The target is a bacterial DNA-binding protein of the MmcQ/YjbR family.

Target sequence: MADTSQRERITQYIQDTYGTQAEYLWADSPGNAIFRHSASKKWYAALMCVLPEKLGLTGEEALDVMDIKCSTIMIGSLLSTKGFLPAYHMNKNHWISIVLDNSVSDDQIIPLLELSYDCVAPKRRKKSSQPVKA

The binder is a nanobody, numbered sequentially along its chain rather than by an antibody scheme.

Starting sequence: QVQLQESGGGLEQPGGSLRLSCATSGVLSRFQLIGWYRQAPGKQRELVATFILPDIPFYADFVEGRFTISRDNAKNTVYLQMNGLRPEDTAVYYCHALAYYRSSRRFEEYWGQGTQVTVSS

Predicted complex (target, then binder):
Amino acid sequence: MADTSQRERITQYIQDTYGTQAEYLWADSPGNAIFRHSASKKWYAALMCVLPEKLGLTGEEALDVMDIKCSTIMIGSLLSTKGFLPAYHMNKNHWISIVLDNSVSDDQIIPLLELSYDCVAPKRRKKSSQPVKA
Amino acid sequence: QVQLQESGGGLEQPGGSLRLSCATSGVLSRFQLIGWYRQAPGKQRELVATFILPDIPFYADFVEGRFTISRDNAKNTVYLQMNGLRPEDTAVYYCHALAYYRSSRRFEEYWGQGTQVTVSS
Repeated sequence: MADTSQRERITQYIQDTYGTQAEYLWADSPGNAIFRHSASKKWYAALMCVLPEKLGLTGEEALDVMDIKCSTIMIGSLLSTKGFLPAYHMNKNHWISIVLDNSVSDDQIIPLLELSYDCVAPKRRKKSSQPVKA
Repeated sequence: QVQLQESGGGLEQPGGSLRLSCATSGVLSRFQLIGWYRQAPGKQRELVATFILPDIPFYADFVEGRFTISRDNAKNTVYLQMNGLRPEDTAVYYCHALAYYRSSRRFEEYWGQGTQVTVSS
């Protein structure tokens, strides 16, 4: 309990705050999980274990990485800061990767995660000004 | 509509200090991002430092601990304390804010007019 990883803490935060359970969709990648909004069924976060070379990094130990949805404007701002990378596996125009090695603190991650969750929530009673289609 | 007004730019010697201010017409906690970008002649505008929701600071790697972003909520003002200035810090510094409007699900971006910082070689 006292020695929990950042991945474990963020996973617990998601479960406690949004009530969503991790979905493990790939038998050959059992550590890879996604989180979807229960109402819209859209993904707002993915947790993966990725070799540094696949991220353009040096090193041999696999890294915990979280992908979240992020606006194009915020992506441009965040990519110049430590711990943020172009999205692994997801659409780089709408997702960003966060390395979960504590270089980005939990307090920094949580607001970004909340925005990702809000972005995939069902539309309000009035129509959105933008179409929502994958 | 949000208005951003920068001040505090000027000429400094290498190793010197300047403090930039950005007064906003809106409450600071309203913004998803509020902070500073810079643009040197012939270069693209780049992030310097920003607060993310509502007061978590992020700094570009080149800052290397030399700059500090801060804020005064009562005055709706964000500051950039610039220490250890170098000639390569010469640029126009822009206040930048990003607001999210939940009803329309749109981000709106706001920019100040810019303030010149010049560091002599």

The site is largely helical. It includes the target's hydrophobic Ile73, Met74, Leu112 and Leu115, polar Ser77 and Gln108, and acidic Asp118, with Lys123 and Arg124 in a neighbouring loop. All structures and effects on binding here are a model's predictions, plausible but unmeasured.

## Trial 1

Q: The binder's Pro57 backbone hydrogen-bonds to target Gln108, and Tyr100 rests on target Leu115. Ser103 and Arg105 meet the target's loop, Arg105 bonding to its backbone. What follows from P57I, Y100F, S103Y and R105L?

A: The model makes this variant less likely to bind, so the start remains the running best. No reliable pose emerges, leaving no contacts to identify the responsible substitution.

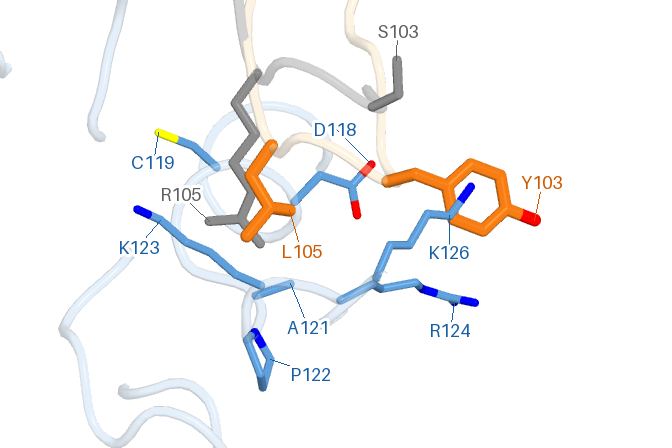
R105L and S103Y near target Ala121 to Arg124, with old side chains gray, new ones orange and target residues blue. In every panel, a dashed line is a polar contact in that particular model; a bond that most other predictions lack is treated as absent in the text.

## Trial 2

Q: In CDR2, Ile56 touches target Asp107 and Gln108, while Phe58 lies against target Thr81, Phe84, Val104 and Gln108. What do I56L and F58Y do?

A: Predicted binding hardly changes, and neither is kept. Leu56 meets target Thr81 and Gln108, and Tyr58 hydrogen-bonds to target Ser80, but the binder's Pro57 loses its bond. Gains and losses may cancel.

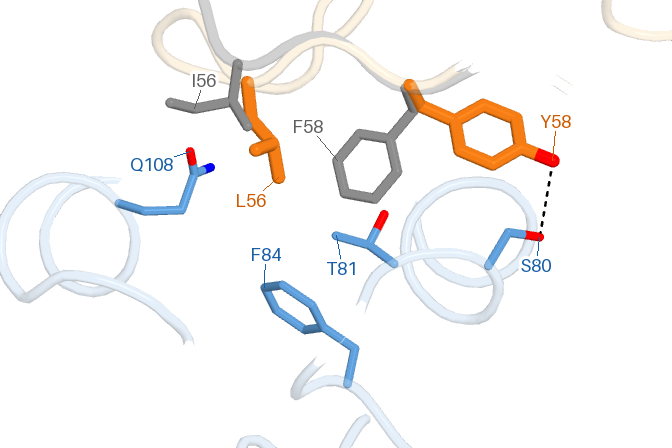
F58Y and I56L near target Ser80, Thr81 and Gln108, with the old binder overlaid on the new pose.

## Trial 3

Q: The binder's Pro57 bonds through its backbone to target Gln108. What happens with P57V alone?

A: By the model, the design is far more likely to bind, and it becomes the running best. Val57 makes no lasting contact, but the pose shifts. The binder's Ile52 gains target Ser77 and Leu78, Gln32 trades target Leu115 for Met74, and Tyr37 loses its bond to target Ser77. Removing proline's ring may let CDR2 settle differently.

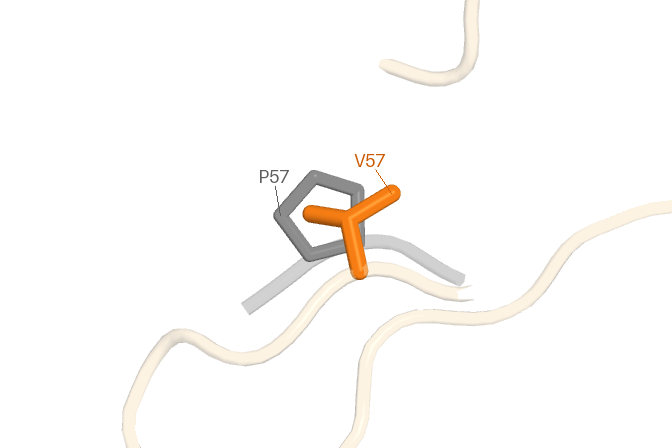
P57V, with the old binder overlaid on the new pose and no target residue close enough to draw.

## Trial 4

Q: In CDR3, Ser103 grazes target Arg124. Arg105 bonds to the backbone of target Cys119 and Ala121, despite the nearby positive Lys42 and Lys123. How do S103D and R105Y fare?

A: The pair is predicted less likely to bind and is dropped. Asp103 bonds to target Ser128, and Tyr105 to the target's Pro122 backbone. However, the binder's Tyr100 loses its bond to target Asp118, and Arg102 its packing there. New contacts along the target's tail apparently fail to compensate.

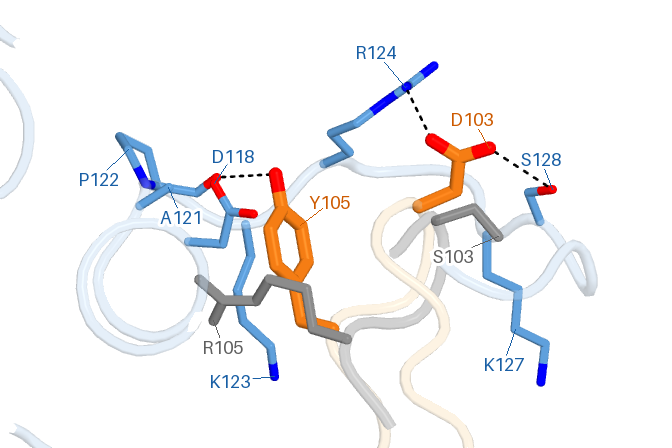
R105Y and S103D near target Pro122, Lys123, Arg124 and Ser128.

## Trial 5

Q: The binder's Tyr100 covers target Leu115, Asp118 and Cys119. It hydrogen-bonds to Asp118, which also forms a salt bridge with the binder's Arg102. What about Y100F with R102F?

A: Binding becomes less likely in the model, and the running best stands. Both phenylalanines touch target Asp118, but neither can bond to it. Depriving that carboxylate of both partners may be the cost.

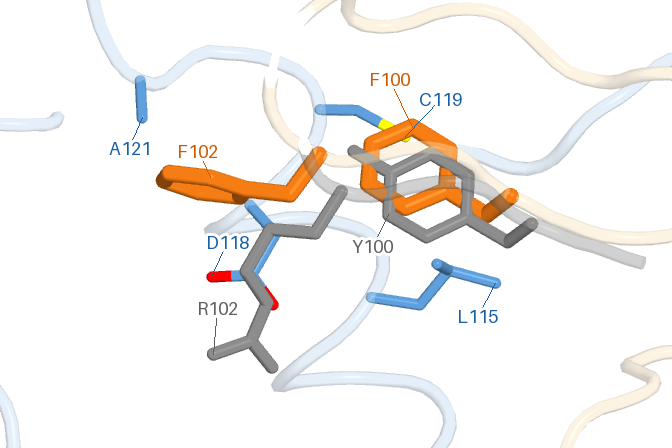
Y100F and R102F beside target Leu115, Asp118, Cys119 and Ala121.

## Trial 6

Q: The binder's Phe58 now touches target Ser80, and Leu98 sits on target Ile73 and Met74. What comes of F58N and L98M?

A: The prediction stays about level, so both are set aside. Asn58 bonds to target Ser80 and the Ser77 backbone, while Met98 preserves leucine's contacts. The new bonds may merely replace bonds to water.

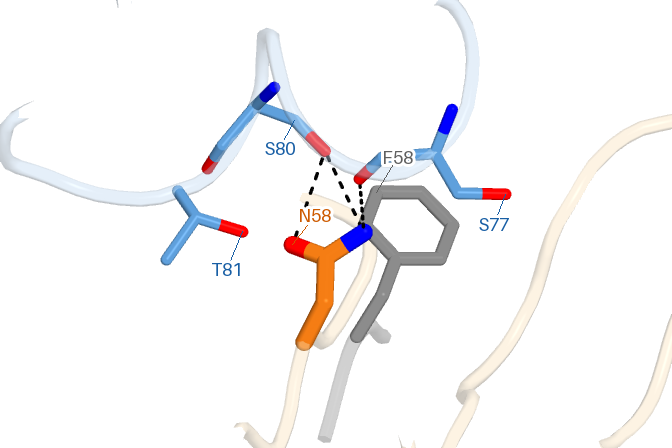
F58N beside target Ser77, Ser80 and Thr81.

## Trial 7

Q: The binder's Thr50 brushes target Ser77, Leu98 and Glu109 meet target Ile73, and Arg105 lies against target Lys123. How does the model judge T50Q, L98Y, R105D and E109L?

A: It finds them less likely to bind, and none is kept. Gln50 bonds to target Ser77, Tyr98 bonds to target Ser71, Leu109 stays on target Ile73, and Asp105 pairs with target Lys123. Yet Arg105's bonds to the target backbone vanish, as do the bonds from Asp55 to target Gln108 and Tyr100 to target Asp118. These losses may outweigh the new salt bridge.

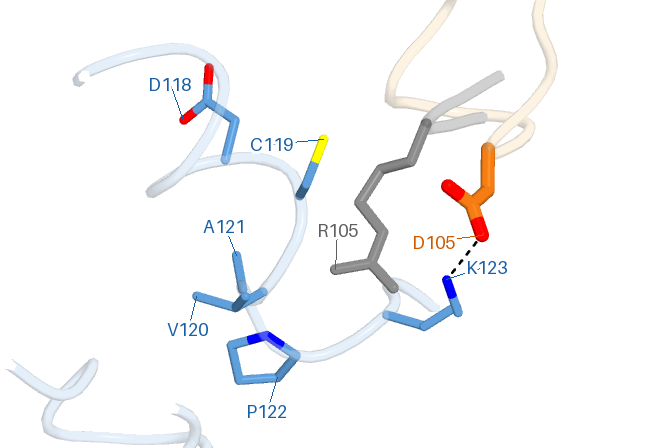
R105D beside target Cys119, Ala121 and Lys123.

## Trial 8

Q: The binder's Leu98 spans target Ile73 and Met74. What does L98V do?

A: It leaves the design far less likely to bind, by the model, and is discarded. Val98 reaches only target Ile73, and the binder's Arg102 stops packing against target Asp118. Valine is probably too short to fill this space.

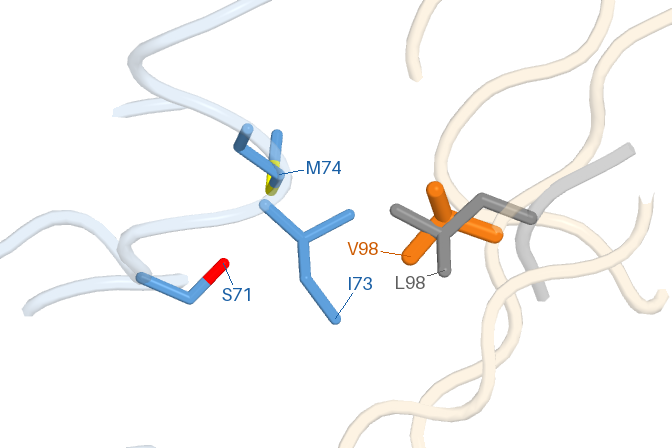
L98V beside target Ser71, Ile73 and Met74.

## Trial 9

Q: The binder's Ile56 rests on target Phe84 and Gln108, and Ser103 just reaches target Arg124. What follows from I56Y and S103W?

A: The computed likelihood of binding falls sharply, so the running best holds. Tyr56 adds target Thr81 and Trp103 leans on target Arg124, but the pose moves. Either large ring could be displacing the binder.

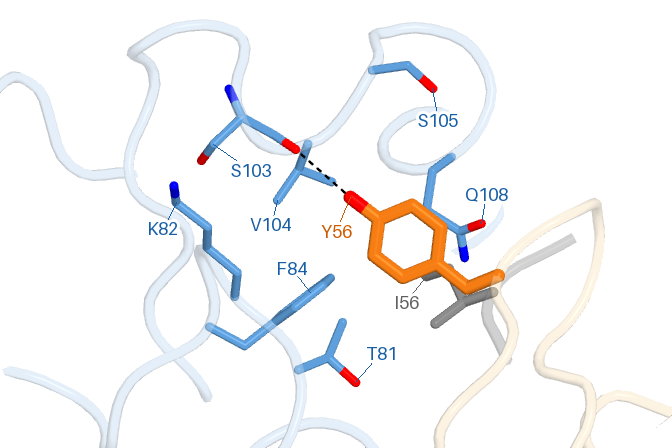
I56Y near target Thr81, Phe84 and Gln108.

## Trial 10

Q: In CDR2, Leu53 skims target Leu112, and Phe58 touches target Ser80. How do L53V and F58V fare?

A: Together they are predicted more likely to bind and become the running best. Val53 lightly touches target Met74, Pro111 and Leu112, Val58 meets target Ser77, and the binder's Gln32 regains target Leu115. Smaller side chains may seat the loop better, though neither earns the credit alone.

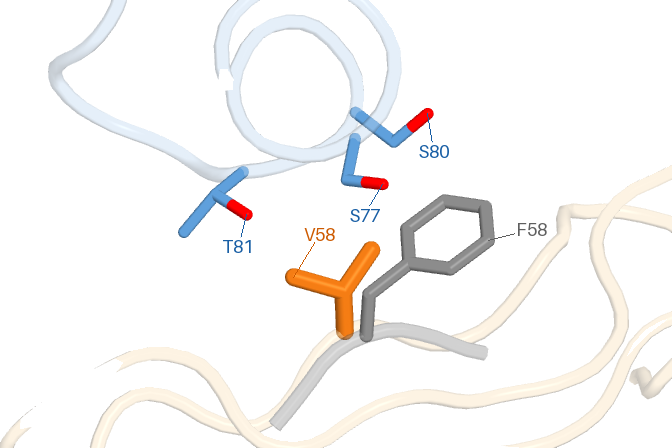
F58V beside target Ser77, Ser80 and Thr81.

## Trial 11

Q: In CDR1, Gln32 and Leu33 both contact target Met74, and Gln32 also reaches target Leu115. What about Q32F with L33D?

A: This variant is far less likely to bind in the model and is dropped. It finds no dependable pose. The ring might crowd the interface, or the charge might sit poorly beside methionine.

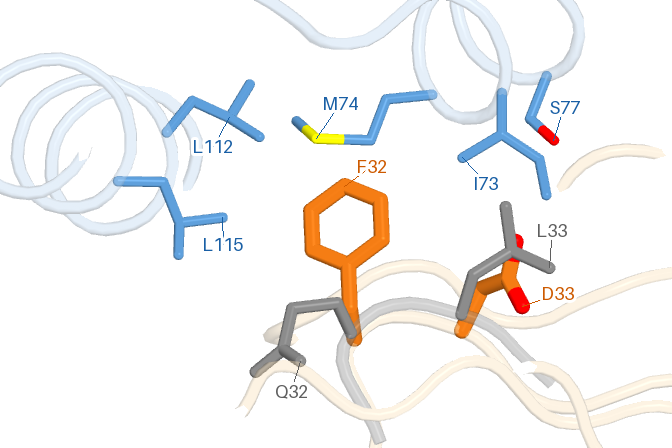
Q32F and L33D near target Met74, Ser77 and Leu115.

## Trial 12

Q: The binder's Leu98 covers target Ile73 and Met74, while Tyr100 covers target Leu115, Asp118 and Cys119. What happens with L98R and Y100Q?

A: The model rates binding far less likely, and neither is kept. In a different pose, Arg98 pairs with target Glu114 and Gln100 grazes target Asp107. Losing both hydrophobic anchors probably unseats CDR3.

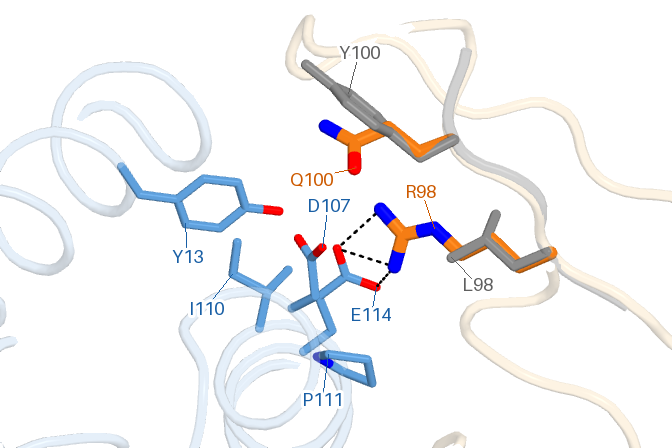
L98R and Y100Q near target Asp107 and Glu114, with the old binder overlaid on the new pose.

## Trial 13

Q: The binder's Leu33 lies on target Met74. What does L33Q do?

A: Glutamine makes the design more likely to bind, by the model, giving a new running best. Gln33 hydrogen-bonds to target Ser77. Its neutral amide seems to suit this boundary between hydrophobic and polar surface.

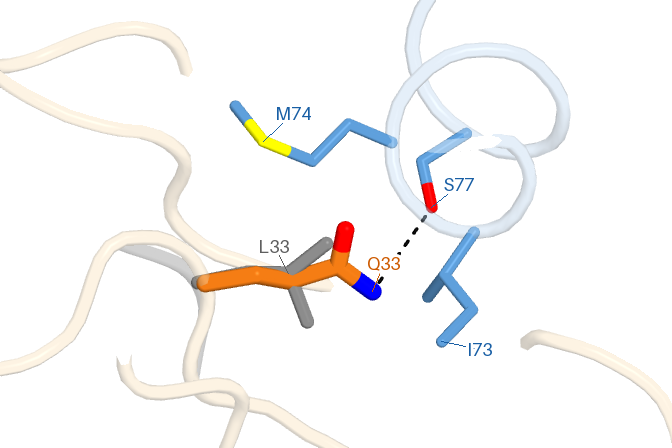
L33Q beside target Ile73, Met74 and Ser77.

## Trial 14

Q: The binder's Ile52 touches target Ser77 and Leu78, and Pro54 touches target Gln108 and Pro111. Asp55 bonds to target Gln108, and Tyr100 to target Asp118. What comes of I52V, P54N, D55V and Y100F?

A: The set is predicted more likely to bind, and all four join the running best. Val52 keeps target Leu78, Asn54 has no steady partner, and Val55 bonds through its backbone to target Gln108. The binder's Val53 now packs against target Pro111 and Leu112, and Ile56 trades target Phe84 for Leu112. This hydrophobic fit may explain the gain. Phe100 retains tyrosine's packing, so the hydroxyl appears dispensable here.

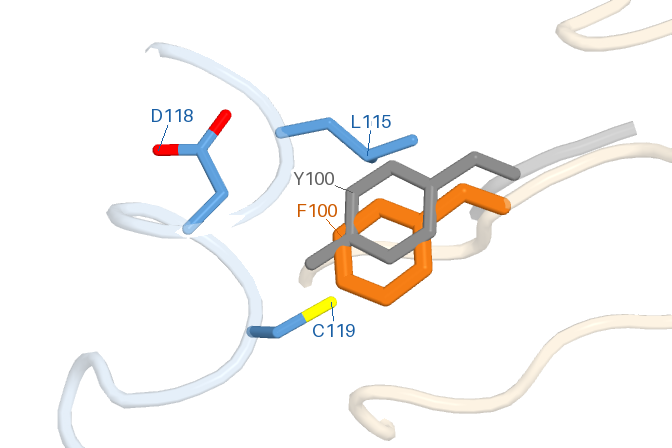
Y100F beside target Leu115, Asp118 and Cys119.

## Trial 15

Q: The binder's Val58 rests on target Ser77. How does V58L compare?

A: It is about as likely to bind in the model, and valine stays. Leu58 adds target Leu78 and Thr81, but the binder's Val55 loses its bond to target Gln108, perhaps offsetting that gain.

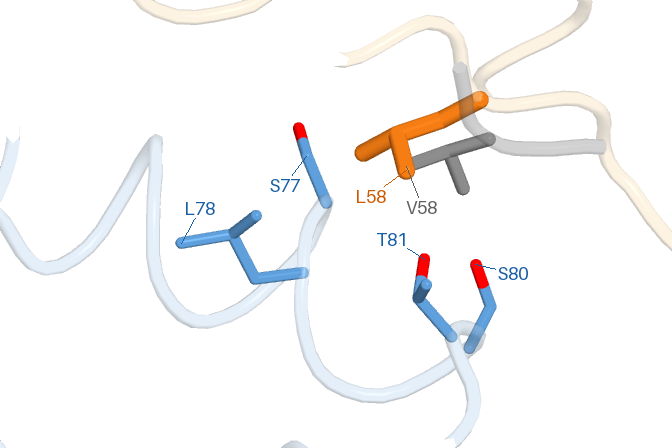
V58L beside target Ser77, Leu78 and Thr81.

## Trial 16

Q: The binder's Ser104 only brushes target Lys123. What follows from S104I?

A: Predicted binding is essentially unchanged, and serine remains. Ile104 makes equally faint contact, so this side chain probably contributes little.

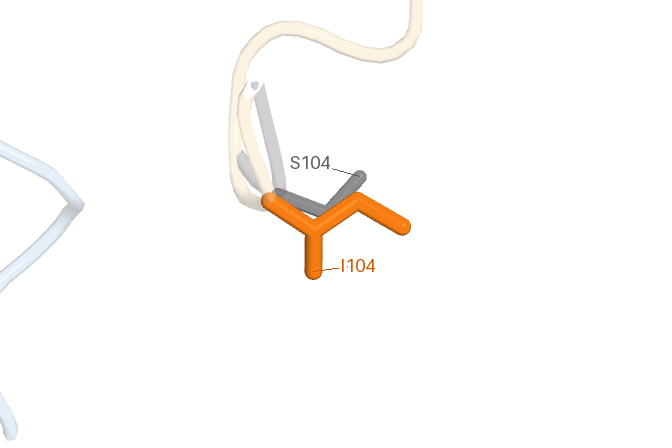
S104I, with no target residue close enough to draw.

## Trial 17

Q: The binder's Leu98 still sits on target Ile73 and Met74. What does L98E do?

A: The model sees little difference, and leucine stays. Glu98 keeps target Ile73 and bonds to target Ser71, while the binder's Val52 picks up target Met74. Longer than valine, glutamate may offset lost packing with its hydrogen bond.

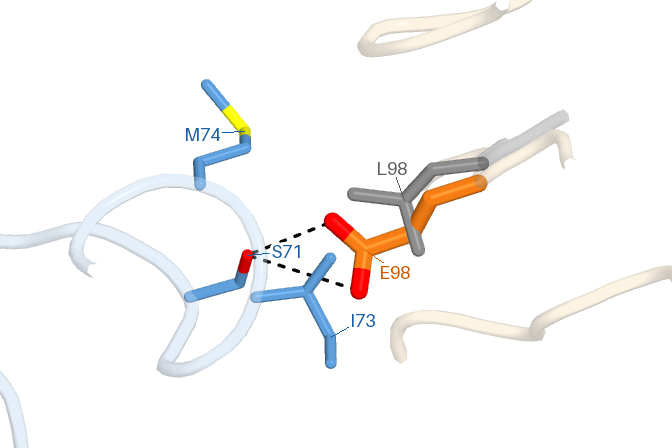
L98E beside target Ser71, Ile73 and Met74.

## What the target wants

The best design comes from trial 14 and carries L33Q, I52V, L53V, P54N, D55V, P57V, F58V and Y100F. Its interface is confidently predicted, and by the model it is far more likely to bind than the start.

Final sequence: QVQLQESGGGLEQPGGSLRLSCATSGVLSRFQQIGWYRQAPGKQRELVATFVVNVIVVYADFVEGRFTISRDNAKNTVYLQMNGLRPEDTAVYYCHALAFYRSSRRFEEYWGQGTQVTVSS

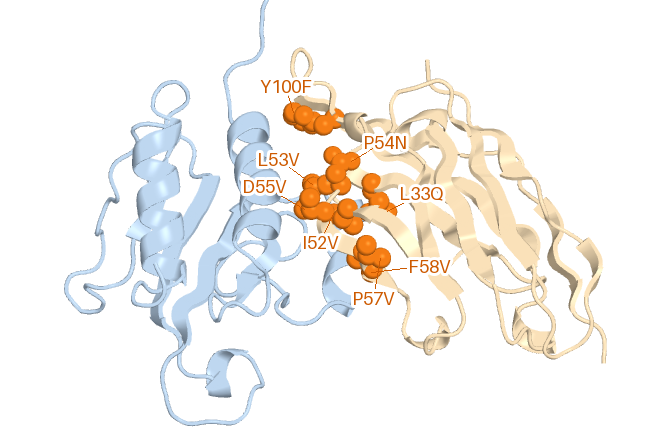
The final complex, with the target pale blue, the binder pale orange and substituted side chains as orange spheres.

The predictions favor compact hydrophobic side chains in CDR2, with binder positions 52, 53 and 56 covering target Leu78, Pro111 and Leu112. They prefer valine to proline at binder position 57, and glutamine at 33 to bond with target Ser77.

In CDR3, they favor enough reach at position 98 to fill the space by target Ile73 and Met74: leucine serves, methionine and glutamate are tolerated, and valine falls short. An aromatic ring at binder position 100 suits target Leu115 and Cys119. Arg102 beside target Asp118 and Arg105 against the target's loop backbone look worth keeping, though neither is tested alone.

The predictions discourage stripping target Asp118 of both polar partners, replacing the binder's 98 and 100 with polar residues together, and combining large rings at 56 and 103 or Phe32 with Asp33. Added hydrogen bonds and salt bridges seem to offer little when they cost existing contacts.